The target was a PilZ domain-containing protein from Myxococcota.

Target sequence: MTLGAITIAQGGQGEALAFAGEVLHVVIERAYAPGAPLSITLAREAGALSLSGKTIGSKRREDGRFDVRVRLVSLRREDRATLEALAAVRG

Starting nanobody (VHH), numbered sequentially along the chain: QVQLVESGGGLVQPRGSLRLSCAASGFTFPIALWSWYRQAPGKEREMVSTIIVATGSTNYSDSVKGRFTISRDNAKNTVYLHMNSLKPEDTAVYYCNALTRFSEPWGQGTQVTVSS

Predicted structure:
């Protein structure tokens, strides 16, 4: 079960799979170079979550999509709490 | 389906106190996060406070920090918002929200009015 659907302002869409240690793991239709800045919108029933981060790395999957790890930056305490709770029940 | 019911709102004078309650009922999956939001007339709904059920970790918006306290009673599937030093600016409908595995239900809201 995923944490929710995401869109990337820099391009692409997909799903958030996991969150731990300020790192968000997503699966999206394109890769990004290490260090690339990303602006991510995570869809939620209670309201979208807007996140910023930098790509740690991208790995191509067998299905053609990419596992992308993103180190979140300037993460607000309330947004961290939300991500931790989502990871606990949906991850 | 989880259903949330808020209570405890009302009319109060400045510097007064209120305790809001939100109880979950129905089919209950584990709640991971309780949240209180509020919406004042002509304004967007804003987060007030959150509590992570597993750890008890809390967060508050800057506008209520030091005046409001969130707490929960896991045995009763209930979250509370203890509101002290109330100001006219706290006048709003207060909503609780619960994050579960399958949904993020909202309560119907309870009105808090602080006289000016």
């Amino acid at each position: 079960m995923t944490l929710g659907a995401i869109t990337i302002a820099q391009g692409g869409q997909g799903e958030a799979l996991a969150f731990a240690g300020e790192v968000l793991h997503v699966v999206i239709e394109r890769a990004y170079a290490p260090g690339a800045p990303l602006s991510i919108t995570l869809a939620r029933e209670a309201g979208a979550l807007s996140l910023s981060g930098k790509t740690i790395g991208s790995k191509r999957r067998e299905d053609g999509r990419f596992d992308v790890r993103v180190r979140l930056v300037s993460l607000r305490r309330e947004d961290r709490a939300t991500l931790e709770a989502l990871a606990a029940v949906r991850g | 389906q989880v259903q949330l019911v808020e209570s405890g709102g009302g009319l109060v004078q400045p510097r007064g106190s209120l305790r809001l309650s939100c109880a979950a009922s129905g089919f209950t999956f584990p709640i991971a996060l309780w949240s209180w939001y509020r919406q004042a007339p002509g304004k967007e709904r804003e987060m007030v406070s959150t509590i992570i059920v597993a750890t008890g970790s809390t967060n508050y918006s800057d506008s209520v920090k030091g005046r409001f306290t969130i707490s929960r009673d896991n045995a009763k599937n209930t979250v509370y918002l203890h509101m002290n030093s109330l100001k006219p600016e706290d006048t709003a409908v207060y909503y609780c929200n619960a994050l579960t595995r399958f949904s993020e239900p909202w309560g119907q809201g309870t009105q808090v009015t602080v006289s000016s």

Every structure and every effect on binding described here was computed by a predictive model, and none was measured.

## Trial 1: N59I/L99Y

The binder's Asn59, in CDR2, hydrogen-bonded to target Arg77 and lay against Arg77 and Glu78, while Leu99, in CDR3, rested on the target helix at Ala85 and Leu86. N59I/L99Y was predicted to be very harmful, and the starting sequence remained the working design. The model could not place the variant with confidence. Isoleucine cannot make a side-chain hydrogen bond and tyrosine may have been too bulky for the helix surface, so either mutation could have been responsible.

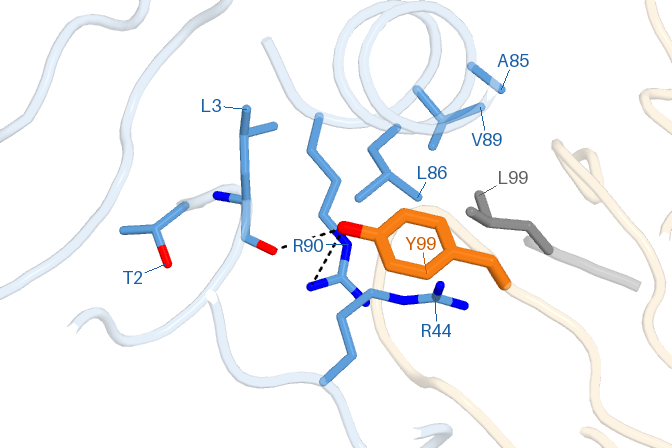
L99Y, with the old side chain in gray, the new one in orange and target residues, including Ala85 and Leu86, in blue. In every panel, a dashed line is a polar contact in that particular model; the discussion ignores those that don't recur across predictions.

## Trial 2: E104Q

Glu104, in the binder's CDR3, lay along the target's Arg44–Ala46 loop, forming a salt bridge with Arg44 and hydrogen bonds with Glu45. Changing it to glutamine was predicted to be severely harmful. Gln104 kept only a backbone hydrogen bond to Glu45 and contact with Ala46, and the binder's contacts along the helix shifted. Glutamine is nearly the same shape as glutamate but neutral, which suggested that the negative charge facing Arg44 mattered.

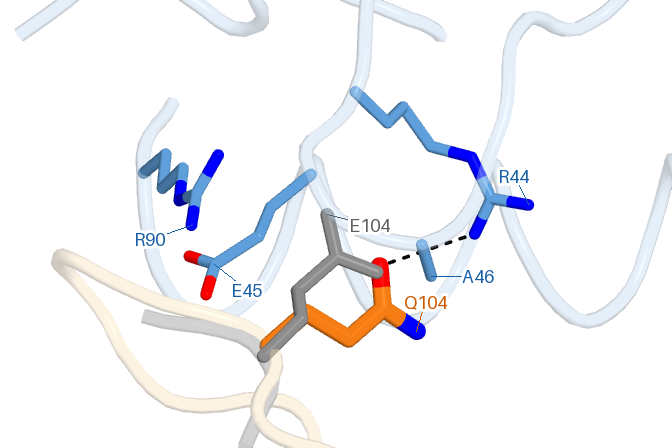
E104Q beside target Arg44, Glu45, Ala46 and Arg90.

## Trial 3: R101Y/S103N

The binder's Arg101 lay against target Met1 and Val89, with its side chain hydrogen-bonded to the Val89 backbone and its own backbone to Arg90. Ser103 only grazed target Glu45 and Arg90. The pair was predicted to be strongly harmful. Tyr101 kept the other contacts but lost the bond to Val89, and binder Phe102 came away from Met1. Asn103 remained peripheral. Arginine may be better able to reach the backbone near the helix end, although its role was not isolated.

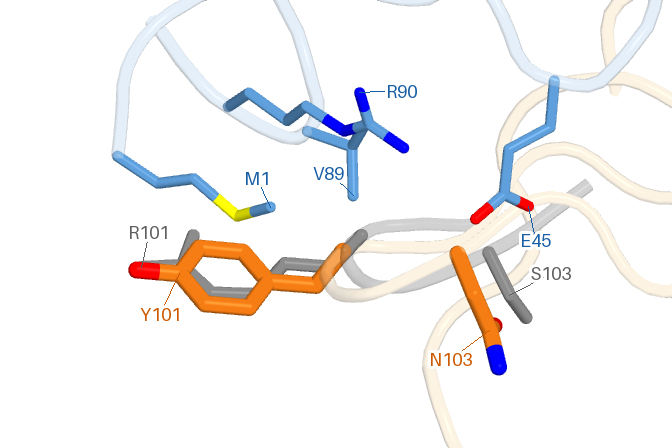
R101Y/S103N with target Met1, Glu45, Val89 and Arg90.

## Trial 4: N59F/E104K

These mutations replaced the binder's hydrogen bond from Asn59 to target Arg77 and its salt bridge from Glu104 to target Arg44. They were predicted to be harmful. The nanobody adopted a different pose, with Phe59 on target Ala9 and Ser39, and Lys104 against Gln13 and bonded to the Gly14 backbone. A lysine facing Arg44 would be repelled, which may have helped dislodge the binder from its original site.

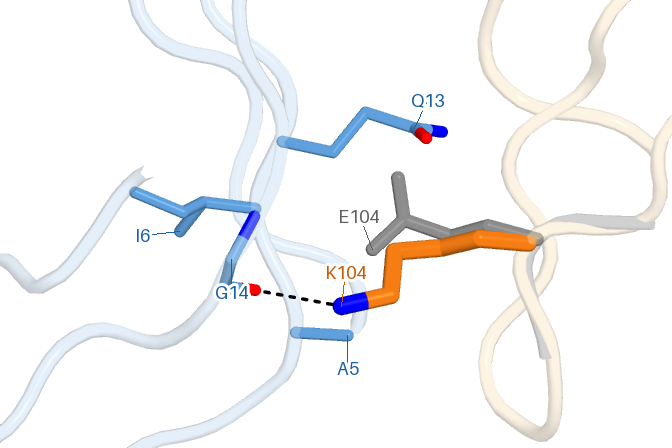
E104K near target Gln13 and Gly14, with the old binder laid onto the new pose.

## Trial 5: A32V/E104D

Ala32, in the binder's CDR1, touched target Ala85 and Val89, and Glu104 paired with target Arg44. The prediction for this combination was harmful. Val32 touched only Val89. Asp104 preserved the salt bridge and hydrogen bonds but sat near the like charge of target Glu45, while binder Trp106 gained a bond to the target's Ala46 backbone. Either valine's bulk or that repulsion could have accounted for the result.

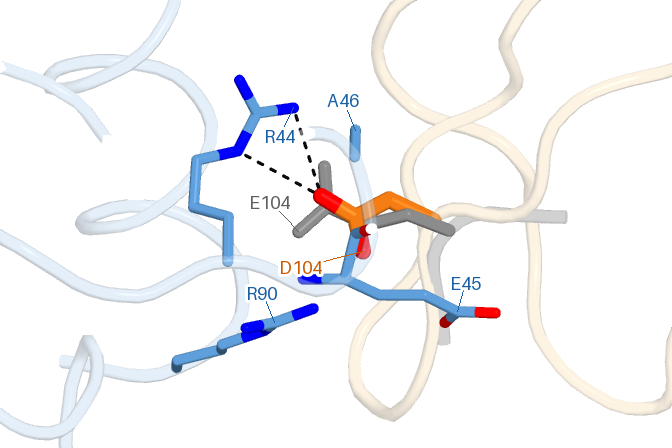
E104D with target Arg44, Glu45, Ala46 and Arg90.

## Trial 6: S103T/E104D

Here the binder's Ser103, at the fringe of target Glu45 and Arg90, changed together with Glu104, the partner of Arg44. S103T/E104D was predicted to be helpful and became the working design.

Thr103 made little contact, while Asp104 kept the salt bridge and hydrogen-bonded to the target's Ala46 backbone. Binder Asn97 gained a bond to Arg44, and binder Leu33 spread onto target Ala81 and Thr82, although Asn59 lost its bond to Arg77. The shorter acid may have drawn CDR3 closer to the target loop. Since E104D appeared in both this trial and the previous one, its partner mutation evidently mattered.

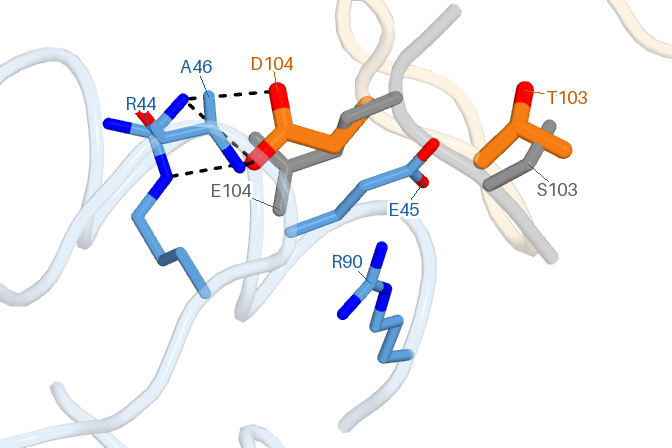
S103T/E104D with target Arg44, Glu45, Ala46 and Arg90.

## Trial 7: A32V/T100W

In the working design, binder Ala32 touched target Val89, and Thr100 bonded through its backbone to target Arg90. Enlarging both was predicted to be harmful. Both contacts survived, but tryptophan added none, and three others disappeared: binder Leu33 with Ala81, Asn97 with Arg44, and Arg101's packing against Val89. The extra bulk may have disturbed how the loops sat. A32V had now featured in two setbacks, though never alone.

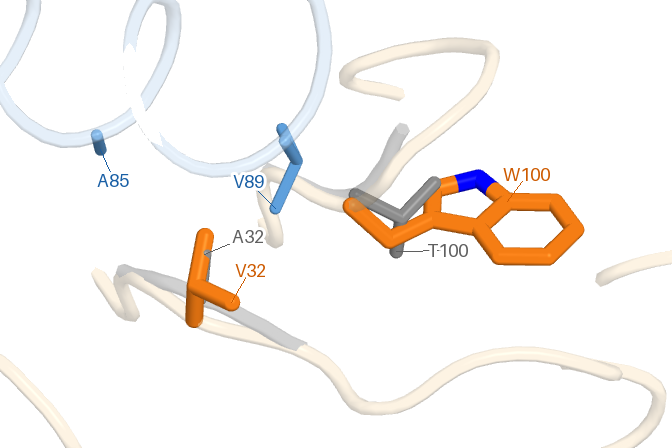
A32V/T100W near target Ala85 and Val89.

## Trial 8: L33H/D104H

The binder's Leu33 covered Ala81, Thr82 and Ala85 on the target helix, and Asp104 held the salt bridge to target Arg44. Histidine at both positions was predicted to be highly harmful, and no reliable complex emerged. A polar ring probably suited the largely nonpolar helix face poorly, and the acid opposite Arg44 was removed at the same time.

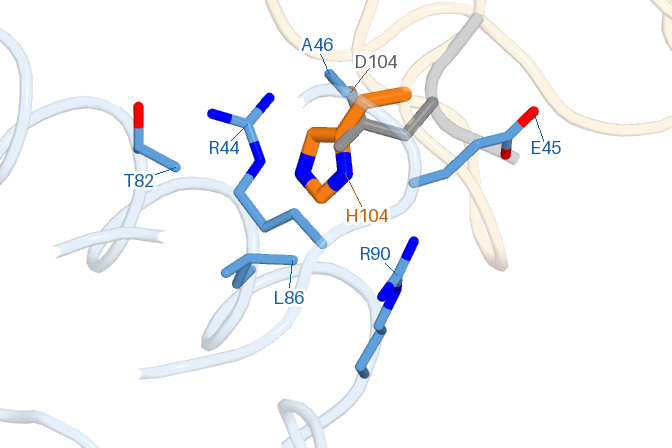
D104H near target Arg44, Glu45 and Ala46, with the variant laid onto the earlier design's pose.

## Trial 9: T103N

Thr103 of the binder only brushed target Glu45 and Arg90. On its own, T103N was predicted to be harmful. Asn103 was just as peripheral, but binder Asn97 lost its bond to target Arg44 and Asp104 moved near the like-charged Glu45. Position 103 may therefore have acted through the shape of CDR3. The result also left open that asparagine had contributed to the loss in trial 3.

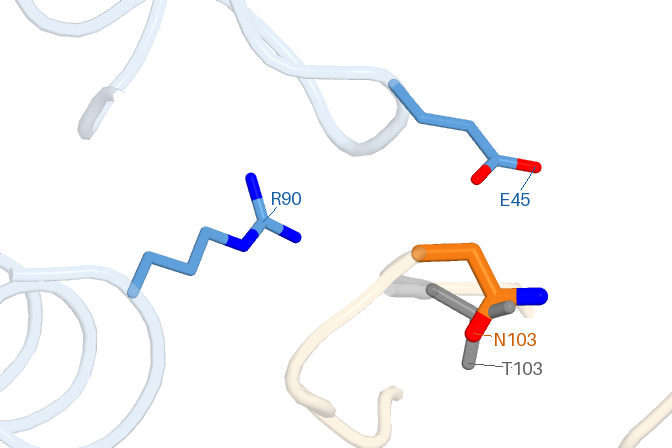
T103N near target Glu45 and Arg90.

## Trial 10: F102G

The binder's Phe102 rested on target Met1. Removing its side chain was predicted to be harmful. Gly102 lost Met1 and scarcely reached Arg90, while binder Thr103 gained a hydrogen bond to target Glu45 and Asp104 approached the same residue. The likely costs were the lost nonpolar contact and a more flexible CDR3.

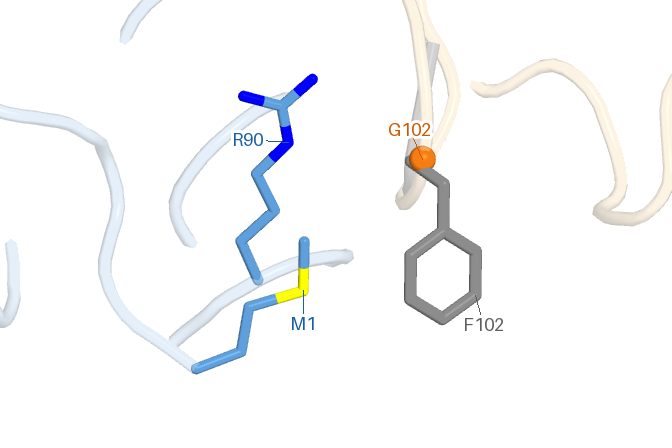
F102G with target Met1 and Arg90.

## Trial 11: T50E/F102L

Thr50, in the binder's CDR2, was at the edge of target Glu78 and Ala81, and Phe102 lay on target Met1. This variant was predicted to be very harmful. Leu102 still reached Met1, but Glu50 pressed against Glu78, and the binder lost the contacts of Leu33 with Thr82 and Asn97 with Arg44. Bringing two acids together was a plausible cause, although losing the aromatic ring may also have counted.

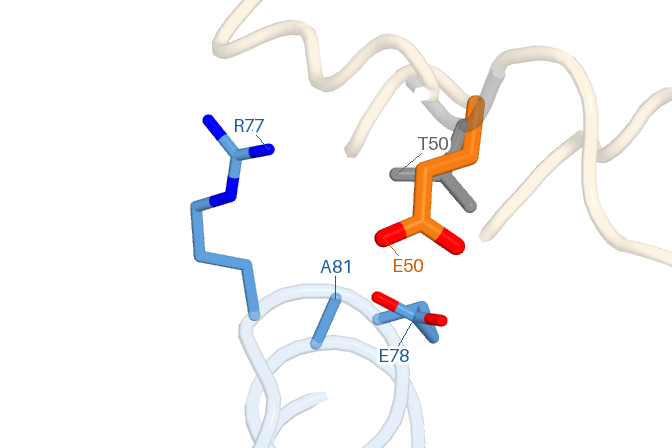
T50E beside target Arg77, Glu78 and Ala81.

## Trial 12: F29E/D104E

The binder's Phe29, in CDR1, had no lasting contact with the target, whereas Asp104 engaged the Arg44–Ala46 loop. Together, the mutations were predicted to be harmful. Glu29 also stayed clear of the target. Glu104 formed salt bridges with both Arg44 and Arg90, but binder Leu33, Asn97 and Trp106 each lost a contact. The longer acid may have fitted less snugly, or replacing Phe29, which typically packs inside the nanobody fold, may have unsettled CDR1.

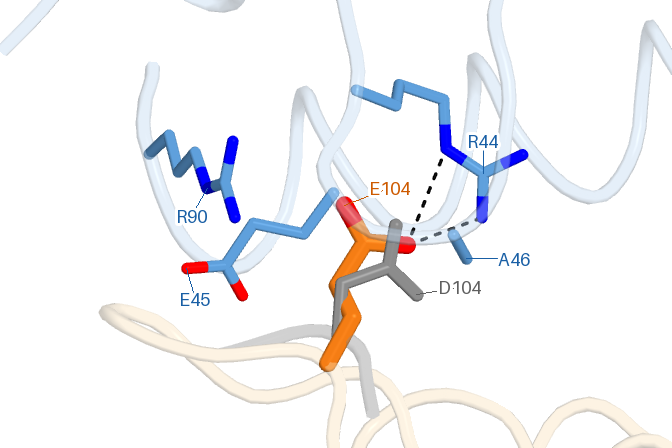
D104E with target Arg44, Glu45, Ala46 and Arg90.

## Trial 13: A32T/T103L

Binder Ala32 sat against target Val89, and Thr103 skimmed target Glu45 and Arg90. The two mutations were predicted to be severely harmful, leaving the model unsure where the nanobody sat. Threonine branches close to the backbone, like valine, and may have crowded position 32. Leucine also put a larger, nonpolar group near two charged residues, and the effects could not be separated.

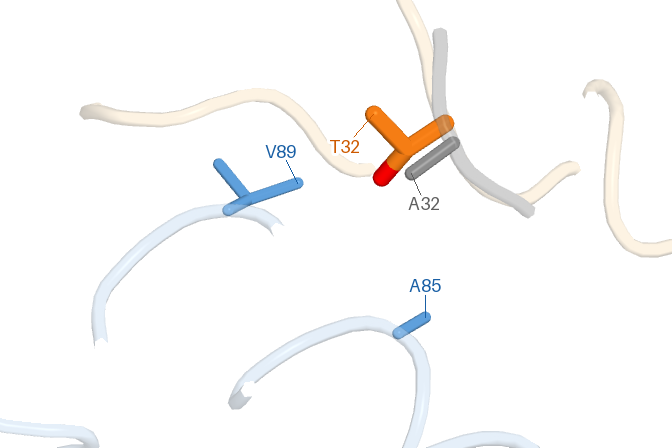
A32T near target Ala85 and Val89.

## Trial 14: T100S

The binder's Thr100 met the target only through its backbone hydrogen bond to Arg90. Trimming it to serine was predicted to be helpful, and T100S was carried forward. The backbone bond remained and binder Thr103 gained a hydrogen bond to target Glu45, while Asp104 stopped packing against Glu45 but lay near its charge. These shifts did not clearly explain the gain, though a smaller side chain may have let CDR3 settle more easily.

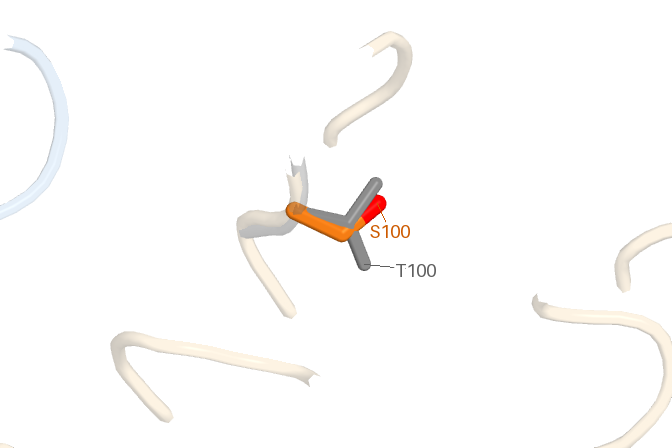
Close-up of T100S, with no target residue near enough to be drawn.

## Trial 15: I31P/I52N

Ile31, in the binder's CDR1, made no consistent target contact, and Ile52, in CDR2, touched target Ala81. The pair was predicted to be helpful and joined the working design. Neither new residue touched the target steadily. However, the binder's framework Asp62 gained a salt bridge with target Arg77, and Asp104 no longer sat near the charge of Glu45. The benefit was probably indirect, perhaps from proline stiffening CDR1 or from a small adjustment of the pose, and neither mutation could be credited alone.

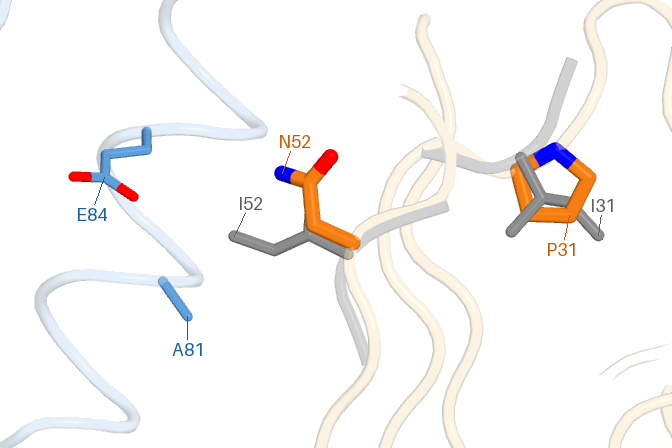
I31P/I52N with target Ala81 and Glu84.

## Trial 16: L33I/F102N

Binder Leu33 now lay on target Ala81 and Ala85, and Phe102 still covered target Met1. L33I/F102N was predicted to be strongly harmful and gave no dependable pose. Isoleucine is as nonpolar as leucine but branches earlier, which may have spoiled the fit to the helix. Asparagine, meanwhile, offered little nonpolar surface to Met1.

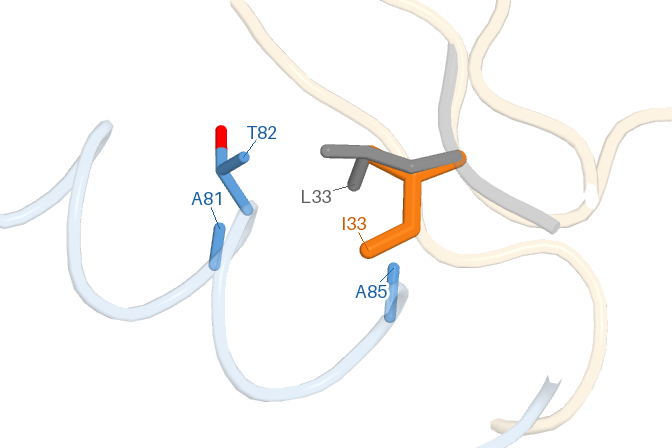
L33I near target Ala81, Thr82 and Ala85, with the variant laid onto the earlier design's pose.

## Trial 17: L33F/L99F

The binder's two leucines shared target Ala85, with Leu33 also touching Ala81 and Leu99 touching Leu86. Replacing both with phenylalanine was predicted to be highly harmful. The model again found no convincing placement. Both positions stayed hydrophobic, so size and shape were the likely problem, as they may have been for Tyr99 in trial 1.

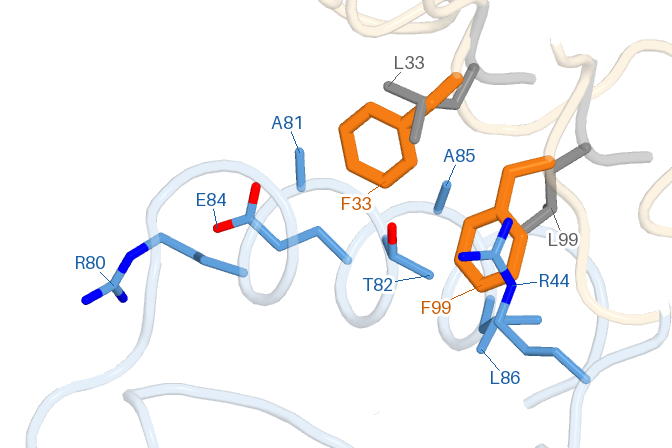
L33F/L99F near target Ala81, Ala85 and Leu86, with the variant laid onto the earlier design's pose.

## Trial 18: T50A

The binder's Thr50 made only glancing contact with target Ala81. T50A was predicted to be harmful, so the working design was kept. Ala50 had no steady target contact, and binder Met47 and Asn59 both lost their packing against target Arg77. Threonine may have supported these nearby residues.

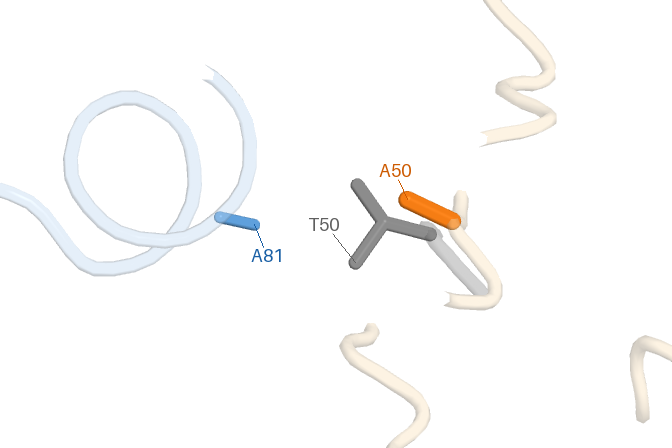
T50A near target Ala81.

## Final design

The best design carried I31P/I52N/T100S/S103T/E104D. It was predicted to bind far better than the starting nanobody, and its interface was modelled with confidence.

Final sequence: QVQLVESGGGLVQPRGSLRLSCAASGFTFPPALWSWYRQAPGKEREMVSTINVATGSTNYSDSVKGRFTISRDNAKNTVYLHMNSLKPEDTAVYYCNALSRFTDPWGQGTQVTVSS

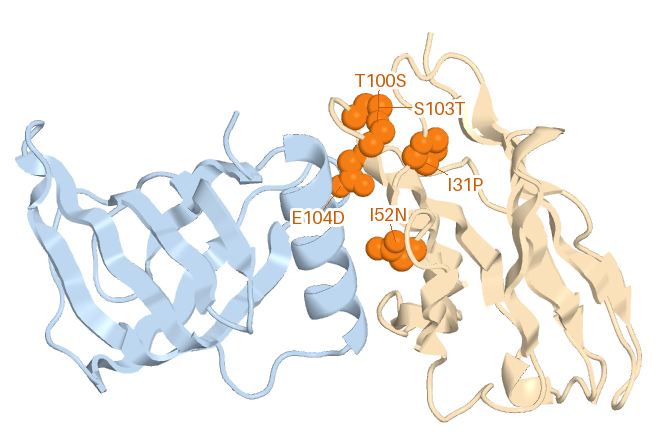
The final complex, with the target in pale blue, the binder in pale orange and side chains that differ from the start as orange spheres.

## What the predictions favored

At the target's Arg44–Ala46 loop, the predictions favored an acid at binder position 104, supported by Asn97 and Trp106. The best combination was Asp104 beside Thr103, and every variant without an acid at 104 fared worse.

On the target helix from Ala81 to Val89, they favored leucines at binder positions 33 and 99 and a small alanine at 32. Aromatic, polar or differently branched replacements all appeared in poorer designs, though always alongside a second mutation.

Around target Met1, Val89 and Arg90, the preferred binder residues were a small Ser100, Arg101 for its bond to the Val89 backbone, and Phe102 as a nonpolar cover for Met1. At target Arg77 and Glu78, the best design used Met47, Asn59, the Tyr60 backbone and the acid Asp62. Thr50 was worth keeping nearby, where both alanine and an acid facing Glu78 accompanied losses.

Overall, the predictions favored keeping these anchors, avoiding added bulk against the helix, and making modest changes to the loops around them.